The surface we'll be looking at is a patch of helices and loops on a protein that works inside the cell. It has a leucine-lined helix, a loop rich in prolines, and several charged side chains, both acidic and basic. It belongs to an ABC transporter ATP-binding protein from Actinomycetota, one of the family that uses ATP to drive transport across membranes. The sequence may be one domain of the full protein.

Here is the target: MLTEVGFAVAPGEVIGIVGPNGAGKTTLLRTLAGLARPRMGTVVVGGRDLHAVSPRRRARLVALVGQDEQPPDELCAGDVVALGRTPYLPPWGAGSPAERRAIESALRAVDLDGFADRPVRRMSGGERQRVLLARALAQASPLLLLDEPTNHLDITHRLALLDLVRGLDRTVVVALHDLTLADRYCDRVLVVHDGVASALRPPAEALRPEILAAVFGVRAARVRHPETGTTHLLLEPDSPGRPAADGSGPDRPPS

The binder is a minibinder of 63 residues, and this is where it began: MIEEKYLESKRIILYFTEFGLGDFENAEKIVEKIYKKAVKKYPDDPDLAFKYMFYLLHKKYFG

This is the structural model for those sequences.
Amino acid sequence: MLTEVGFAVAPGEVIGIVGPNGAGKTTLLRTLAGLARPRMGTVVVGGRDLHAVSPRRRARLVALVGQDEQPPDELCAGDVVALGRTPYLPPWGAGSPAERRAIESALRAVDLDGFADRPVRRMSGGERQRVLLARALAQASPLLLLDEPTNHLDITHRLALLDLVRGLDRTVVVALHDLTLADRYCDRVLVVHDGVASALRPPAEALRPEILAAVFGVRAARVRHPETGTTHLLLEPDSPGRPAADGSGPDRPPS
Amino acid sequence: MIEEKYLESKRIILYFTEFGLGDFENAEKIVEKIYKKAVKKYPDDPDLAFKYMFYLLHKKYFG
Repeated sequence: MLTEVGFAVAPGEVIGIVGPNGAGKTTLLRTLAGLARPRMGTVVVGGRDLHAVSPRRRARLVALVGQDEQPPDELCAGDVVALGRTPYLPPWGAGSPAERRAIESALRAVDLDGFADRPVRRMSGGERQRVLLARALAQASPLLLLDEPTNHLDITHRLALLDLVRGLDRTVVVALHDLTLADRYCDRVLVVHDGVASALRPPAEALRPEILAAVFGVRAARVRHPETGTTHLLLEPDSPGRPAADGSGPDRPPS
Repeated sequence: MIEEKYLESKRIILYFTEFGLGDFENAEKIVEKIYKKAVKKYPDDPDLAFKYMFYLLHKKYFG
């Protein structure tokens, strides 16, 4: 799938991975998580090659929230979060005050303070997604990987989740379908197209109109908000005749 | 159901093995073996079978 990928991420950066469906985003994330072996090179986190360490050690170095992952309905939120602590605990370890504080701290970090005893089945989709994020945070790993974490969320919950992620002050790599979210919430962006990954660049460079037209088949402009001065990425349908990235009968804009 | 409780426990153990321990490659084989042992040992006590599944899983990965 991906043949040559090389980049380094600074501590505390939020990195976006974007690309058409089927371009290799999930494969890249699984490779970064140590769950798929890279074709060439290594994945190094905290000075350790992820493929040279046990699953327990890997879980201390990287945490993954998978695409379409759902917490088990049979558990309370605190139980799901506690699974993130297992790399640090023996099987007979009783809950200690320190471990309870770690679980509560992770829940507080995702605005679910007081949810430890809340059954998952009684939680909204947005709350469940935050529980998965809290489980990943409880691993206390230097790297957090999120595979399309805003899928199945309405617009309000999507923005709130990404705002929360940006405020975590954690090193994050997030795969996003929505280019405007990547532009708005990520420090740097990597574009994956036809199994090839771009260099890692700031959104203004990675998401230039000519790149968006060539890779995604969309027309783009950057517009400055007249009151705030903030630059926003505006997307429109492209000209007729441009193929869709996935090839499943492109929607042509009515012109 | 007792049968539904055993299956729920199996799903939780599989979820944990994959996402908590990060072993997607071997998870199904390991969990199936653990599940069979636990059901055989505690055929009328799904809560105790679940605890036993978790004990076996932890022993497998952490010794």

On the target, the patch includes Pro55, Arg56 and Arg58 on one helix, and Leu83, Thr86 and Pro87 on another. Between and around them lie the loop residues Asp68, Glu69 and Glu74, and the stretch Leu89, Pro90, Pro91 and Trp92. Every structure and every binding effect I describe was computed by a structure prediction model that scored its own interfaces; nothing was measured. In each round, substitutions were made in the best design so far, which I'll call the template. The first template had no reliably placed interface, so its contacts can't be listed.

The opening round paired Glu8→Thr, on the binder's first helix, with Gly22→Glu, in the loop after it. One removed a negative charge and the other added one. With the template's placement uncertain, we can't say what either old residue touched. The pair ranked lower, and the template stayed. The new placement was no more certain, so the contacts give no reason for the result.

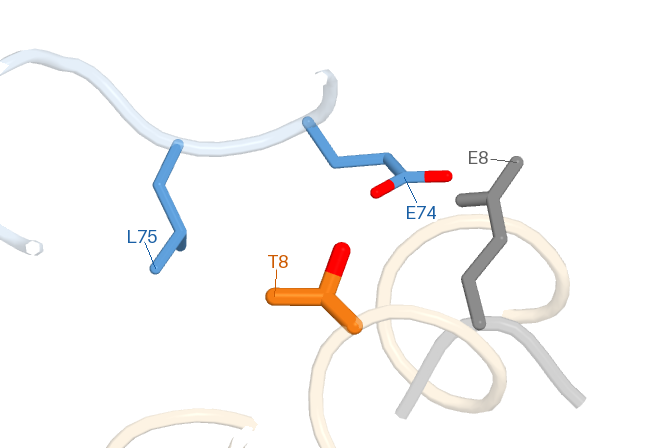
Binder substitution Glu8→Thr, with the old side chain in gray, the new one in orange, and target residues Glu74 and Leu75 in blue. In every panel, a dashed line is a polar contact in that particular model; the text follows the consensus of the predictions, so the two can differ.

The second round put in two tryptophans: Phe24→Trp in that same loop, and Tyr55→Trp on the third helix. Both old residues were already aromatic, so this was mainly a test of size, and again their partners on the target were unknown. In silico, the double substitution underperformed the template, which was kept. Neither tryptophan could be assigned a dependable contact, and the cause remains open.

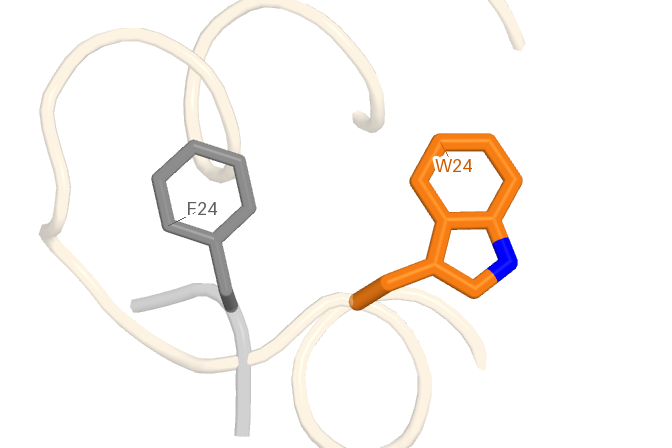
Binder substitution Phe24→Trp, with the old binder laid onto the new pose and no target residue near enough to draw.

Next came Arg11→Met/Gly20→Asp, both on the first helix. The first replaced a positive charge with a neutral, greasy side chain; the second put an acid where there had been no side chain at all. What the old residues faced was still unresolved. Predicted binding was reduced, and the template didn't change. The model didn't settle on an interface here either, so any charge-based explanation would be a guess.

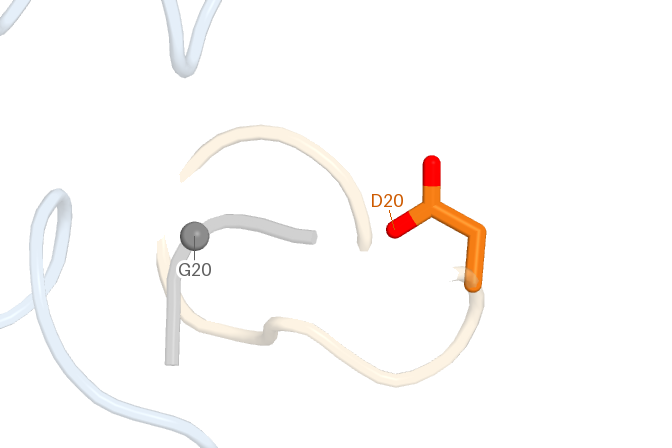
Binder substitution Gly20→Asp, shown by laying the old binder onto the new pose, with no target residue close enough to include.

Then a single substitution, Phe16→Pro, in the middle of the first helix. The contacts of Phe16 in the template were as uncertain as the rest. What would you expect from proline there? The variant ranked lower and was set aside. No trustworthy contacts came with it, but proline generally disrupts the middle of a helix, and that is a plausible reason.

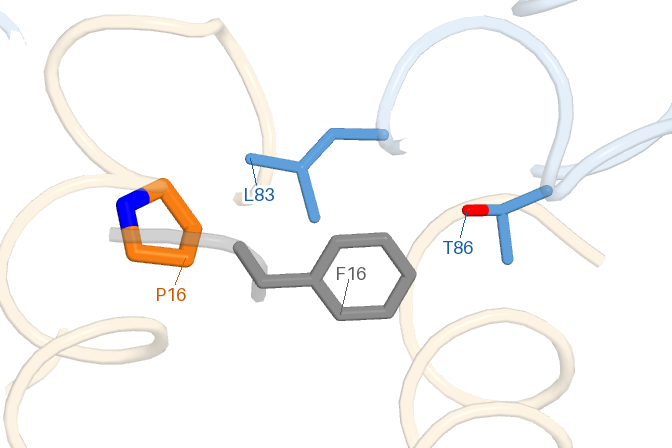
Binder substitution Phe16→Pro, drawn with target residues Leu83 and Thr86.

The following round returned to position 20 with Gly20→Val, near the end of the first helix, and added Glu25→Asp in the loop. Glycine had no side chain to offer, and Glu25 had no known partner. This time predicted binding was improved by a wide margin, and the pair became the template. The interface was now resolved: Val20 lay against the target's Leu83 and Arg135, while Asp25 held no lasting contact. A likely contributor is the nonpolar surface that valine offers to Leu83, although the two substitutions were never separated.

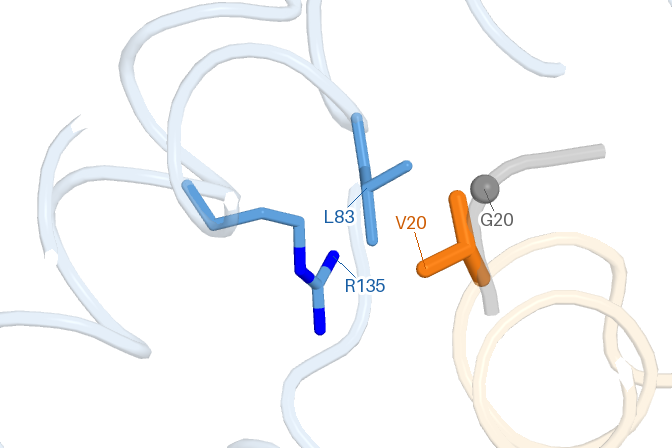
Binder substitution Gly20→Val, beside target residues Leu83 and Arg135.

With contacts to read, we can ask sharper questions. Phe19→Met/His58→Asn changed one residue on the first helix and one on the third. In the template, Phe19 sat against the target's Glu69. His58 did two jobs: its side chain hydrogen-bonded to the backbone of Leu89, and it also rested on Pro90 and Pro91. The pair ranked lower than the template, which stayed in place. Met19 still met Glu69, but Asn58 kept only Pro91. Elsewhere, binder Phe24 gained Leu35 and Tyr61 gained Pro55, while Phe62 lost Pro55. The smaller asparagine's lost contacts probably mattered, though Met19 may share the blame.

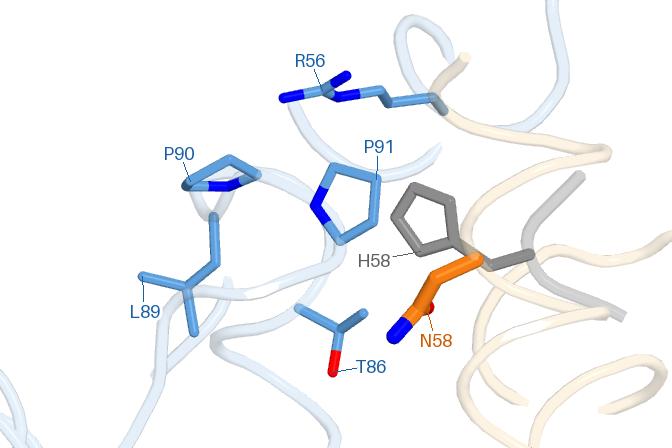
Binder substitution His58→Asn, with target residues Arg56, Thr86, Leu89, Pro90 and Pro91.

Now a position away from the interface. Ile30→Val trimmed a side chain on the second helix that had no stable contact with the target. It outperformed the template in silico and replaced it. Val30 didn't touch the target either. In the new model, binder Phe19 also reached Asp68, and Phe62 reached Ala59. Those are changes at a distance, and the contacts don't tell us how losing one methylene group would bring them about.

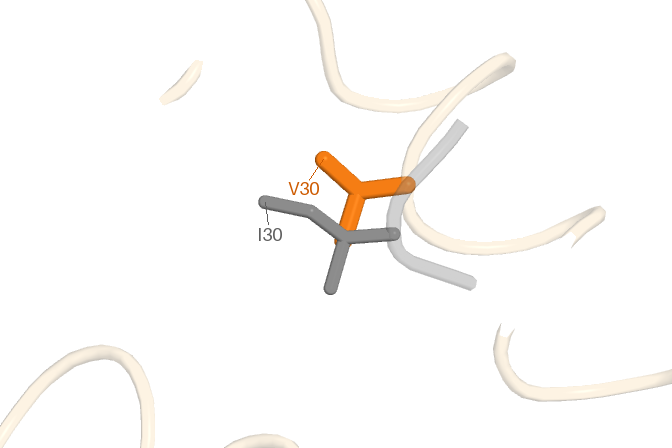
Binder substitution Ile30→Val, with no target residue close enough to draw.

Position 19 came up again, in Phe19→Ala/Tyr52→Val. Phe19 now lay against both Asp68 and Glu69 of the target; Tyr52, on the third helix, had no settled target contact. Predicted binding was sharply reduced, and the template held. Ala19 kept Glu69 but lost Asp68, and Val52 made no lasting contact. Binder Tyr15 picked up Val80 and Leu132, while Phe24 lost Leu64 and Phe62 lost Ala59. Alanine is probably too small to cover what phenylalanine covered, but the change at Tyr52 can't be excluded.

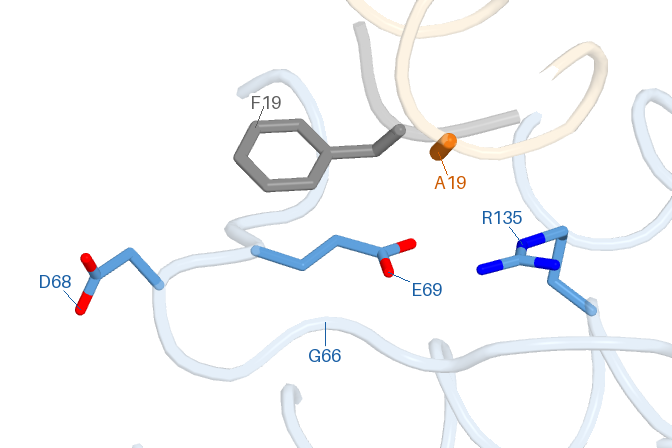
Binder substitution Phe19→Ala, with target residues Gly66, Asp68, Glu69 and Arg135.

Then two first-helix residues changed together: Phe16→Val/Phe19→Tyr. Phe16 rested on the target's Leu83 and Thr86, and Phe19 on Asp68 and Glu69. The double substitution ranked higher and became the template. Val16 kept both of its partners despite its smaller size. Tyr19 kept Glu69 and gave up Asp68. Around them, Ile12 exchanged Glu74 for Leu83, Val20 added Pro87, and Tyr15 lost Gln70 and Pro71. One reasonable inference is that tyrosine's hydroxyl suits a polar, acidic neighborhood better than a bare phenyl ring does, but this round alone can't divide the credit.

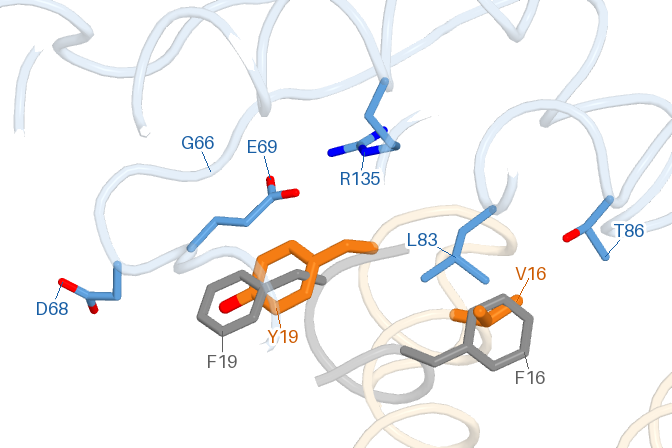
Binder substitutions Phe19→Tyr and Phe16→Val, with target residues Gly66, Asp68, Glu69, Leu83, Thr86 and Arg135.

The next pair was Tyr19→Gly/Leu21→Ala. Tyr19 lay against Glu69. Leu21 contributed through its backbone, which hydrogen-bonded to the target's Arg58. The result underperformed the template in silico by a large margin and was not carried forward. Ala21 kept the backbone hydrogen bond, as a backbone contact often can when the side chain changes. Gly19 made only glancing contact with Leu64, Glu69 and Arg135. Tyr15 gained Val80 and Leu132, but Ile12 lost Leu83 and Val16 lost Thr86. The missing side chain at 19 is the likelier cause, though Leu21 was trimmed as well.

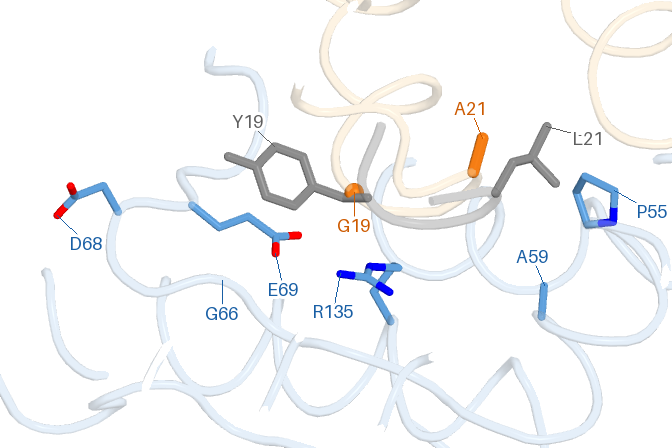
Binder substitutions Tyr19→Gly and Leu21→Ala, with target residues Pro55, Ala59, Gly66, Asp68, Glu69 and Arg135.

A subtler test followed: Glu8→Asp/Tyr19→Phe. Glu8 packed against the target's Glu74, and Tyr19 against Glu69. The first substitution shortened an acid; the second removed only a hydroxyl. Predicted binding was again greatly reduced, and the template stayed. Phe19 still rested on Glu69, and Asp8 still met Glu74, but with its negative charge now close to another one. That repulsion may have contributed, as may the lost hydroxyl; the pair doesn't say which weighed more.

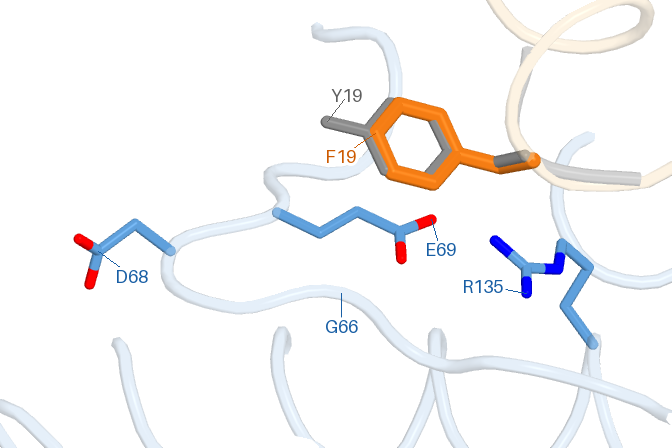
Binder substitution Tyr19→Phe, with target residues Gly66, Asp68, Glu69 and Arg135.

On the third helix, the next round tried Phe54→Leu/His58→Tyr. Phe54 only grazed the target's Leu83 and Thr86. His58 still had its hydrogen bond to the Leu89 backbone and its packing on Pro90 and Pro91. The pair ranked lower, leaving the template as it was. Leu54 had moved onto Pro91, and Tyr58 covered both prolines, but the hydrogen bond to Leu89 was gone. Its loss is a fair suspect, since the packing at 58 survived.

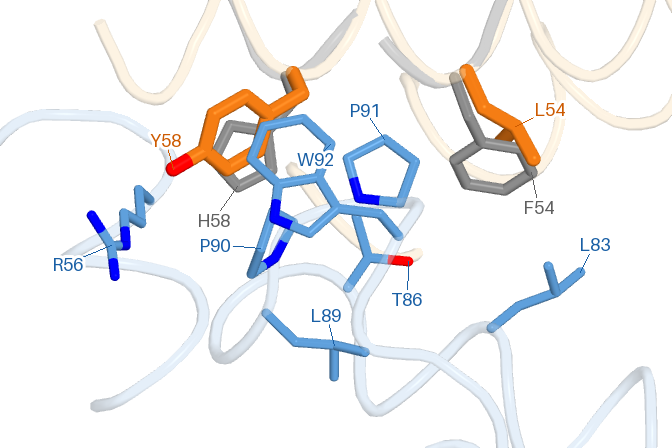
Binder substitutions His58→Tyr and Phe54→Leu, with target residues Arg56, Leu83, Thr86, Leu89, Pro90, Pro91 and Trp92.

Position 54 was then taken the other way in size, with Phe54→Trp, alongside Met1→Ser at the start of the chain. Phe54 was still only skimming Leu83 and Thr86, and Met1 had no steady partner. Predicted binding was improved, and this pair became the template. Trp54 packed firmly on Leu83 and Pro91, although the neighboring Tyr55 lost Pro91. Ser1 touched nothing consistently. The larger aromatic surface probably helped, with the reservation that Met1 changed too.

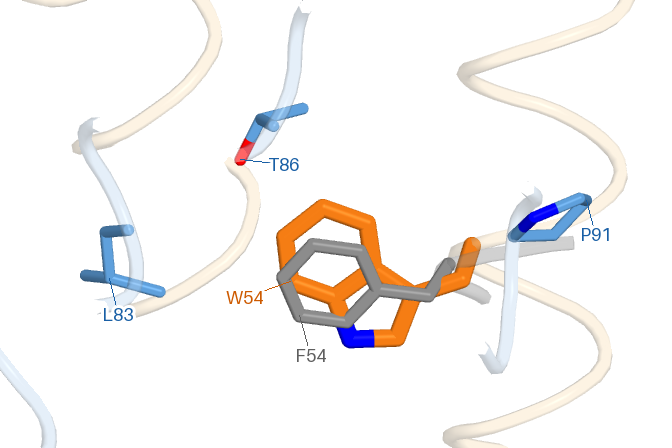
Binder substitution Phe54→Trp, with target residues Leu83, Thr86 and Pro91.

Near the end of the third helix, Tyr61→Phe/Phe62→Val came next. Tyr61 sat on the target's Pro55, and Phe62 spanned Arg56, Thr86 and Pro87. The double substitution ranked lower, and the template was retained. Phe61 held on to Pro55, but Val62 kept only Arg56. The smaller side chain at 62 plausibly accounts for some of the drop, and the hydroxyl lost at 61 may account for some too.

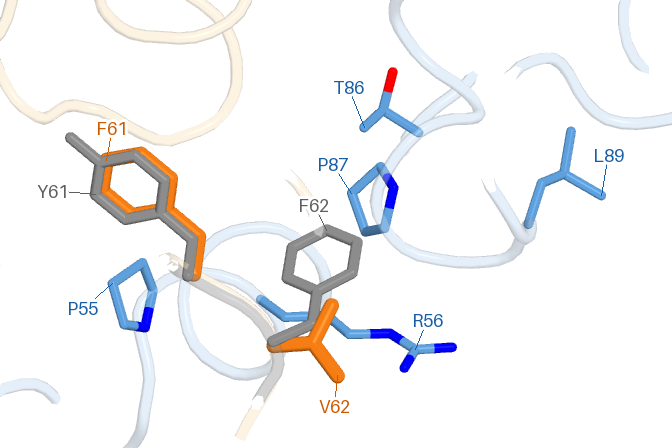
Binder substitutions Phe62→Val and Tyr61→Phe, with target residues Pro55, Arg56, Thr86, Pro87 and Leu89.

Tyr61→Met then tested that position alone, starting from the same Tyr61 contact with Pro55. It underperformed the template in silico, and this time the effect belongs to one substitution. Met61 still touched Pro55, while the neighboring Phe62 lost Pro87. Methionine offers neither an aromatic ring nor a hydroxyl, and either could be what was missed.

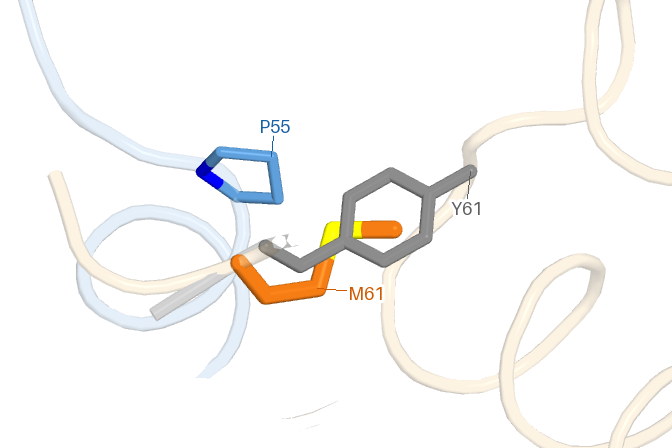
Binder substitution Tyr61→Met, with target residue Pro55.

So the best design overall was the one that brought in Trp54 and Ser1, on top of Val16, Tyr19, Val20, Asp25 and Val30. It ranked far higher than the starting design, with a confidently predicted interface: SIEEKYLESKRIILYVTEYVLGDFDNAEKVVEKIYKKAVKKYPDDPDLAFKYMWYLLHKKYFG

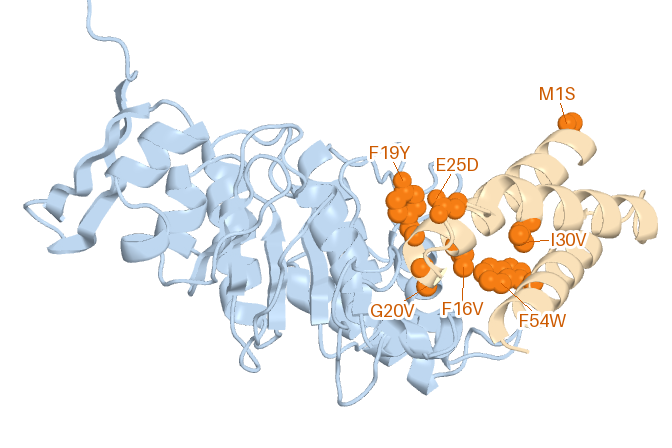
The whole complex, with the target in pale blue, the binder in pale orange, and the side chains that differ from the start as orange spheres.

What, then, does this target want from a binder? The predictions favor a first helix with a nonpolar face toward Leu83, Thr86 and Pro87, supplied here by Ile12, Val16 and Val20. Beside Glu69, they favor tyrosine at 19: alanine, glycine and phenylalanine all came with large predicted losses, though always alongside another substitution. Opposite Glu74, the model pairs Arg11 in a salt bridge and keeps Glu8 at full length; a shorter acid there looks risky.

On the third helix, they favor a broad aromatic at 54 for Leu83 and Pro91, and histidine at 58, which both packs on the prolines and hydrogen-bonds to the Leu89 backbone. They also favor tyrosine at 61 against Pro55, the one lesson here backed by a substitution made alone, and probably a full-sized phenylalanine at 62. What to avoid is proline within the first helix, small side chains where an aromatic covers the surface, and any swap at 58 that gives up the hydrogen bond.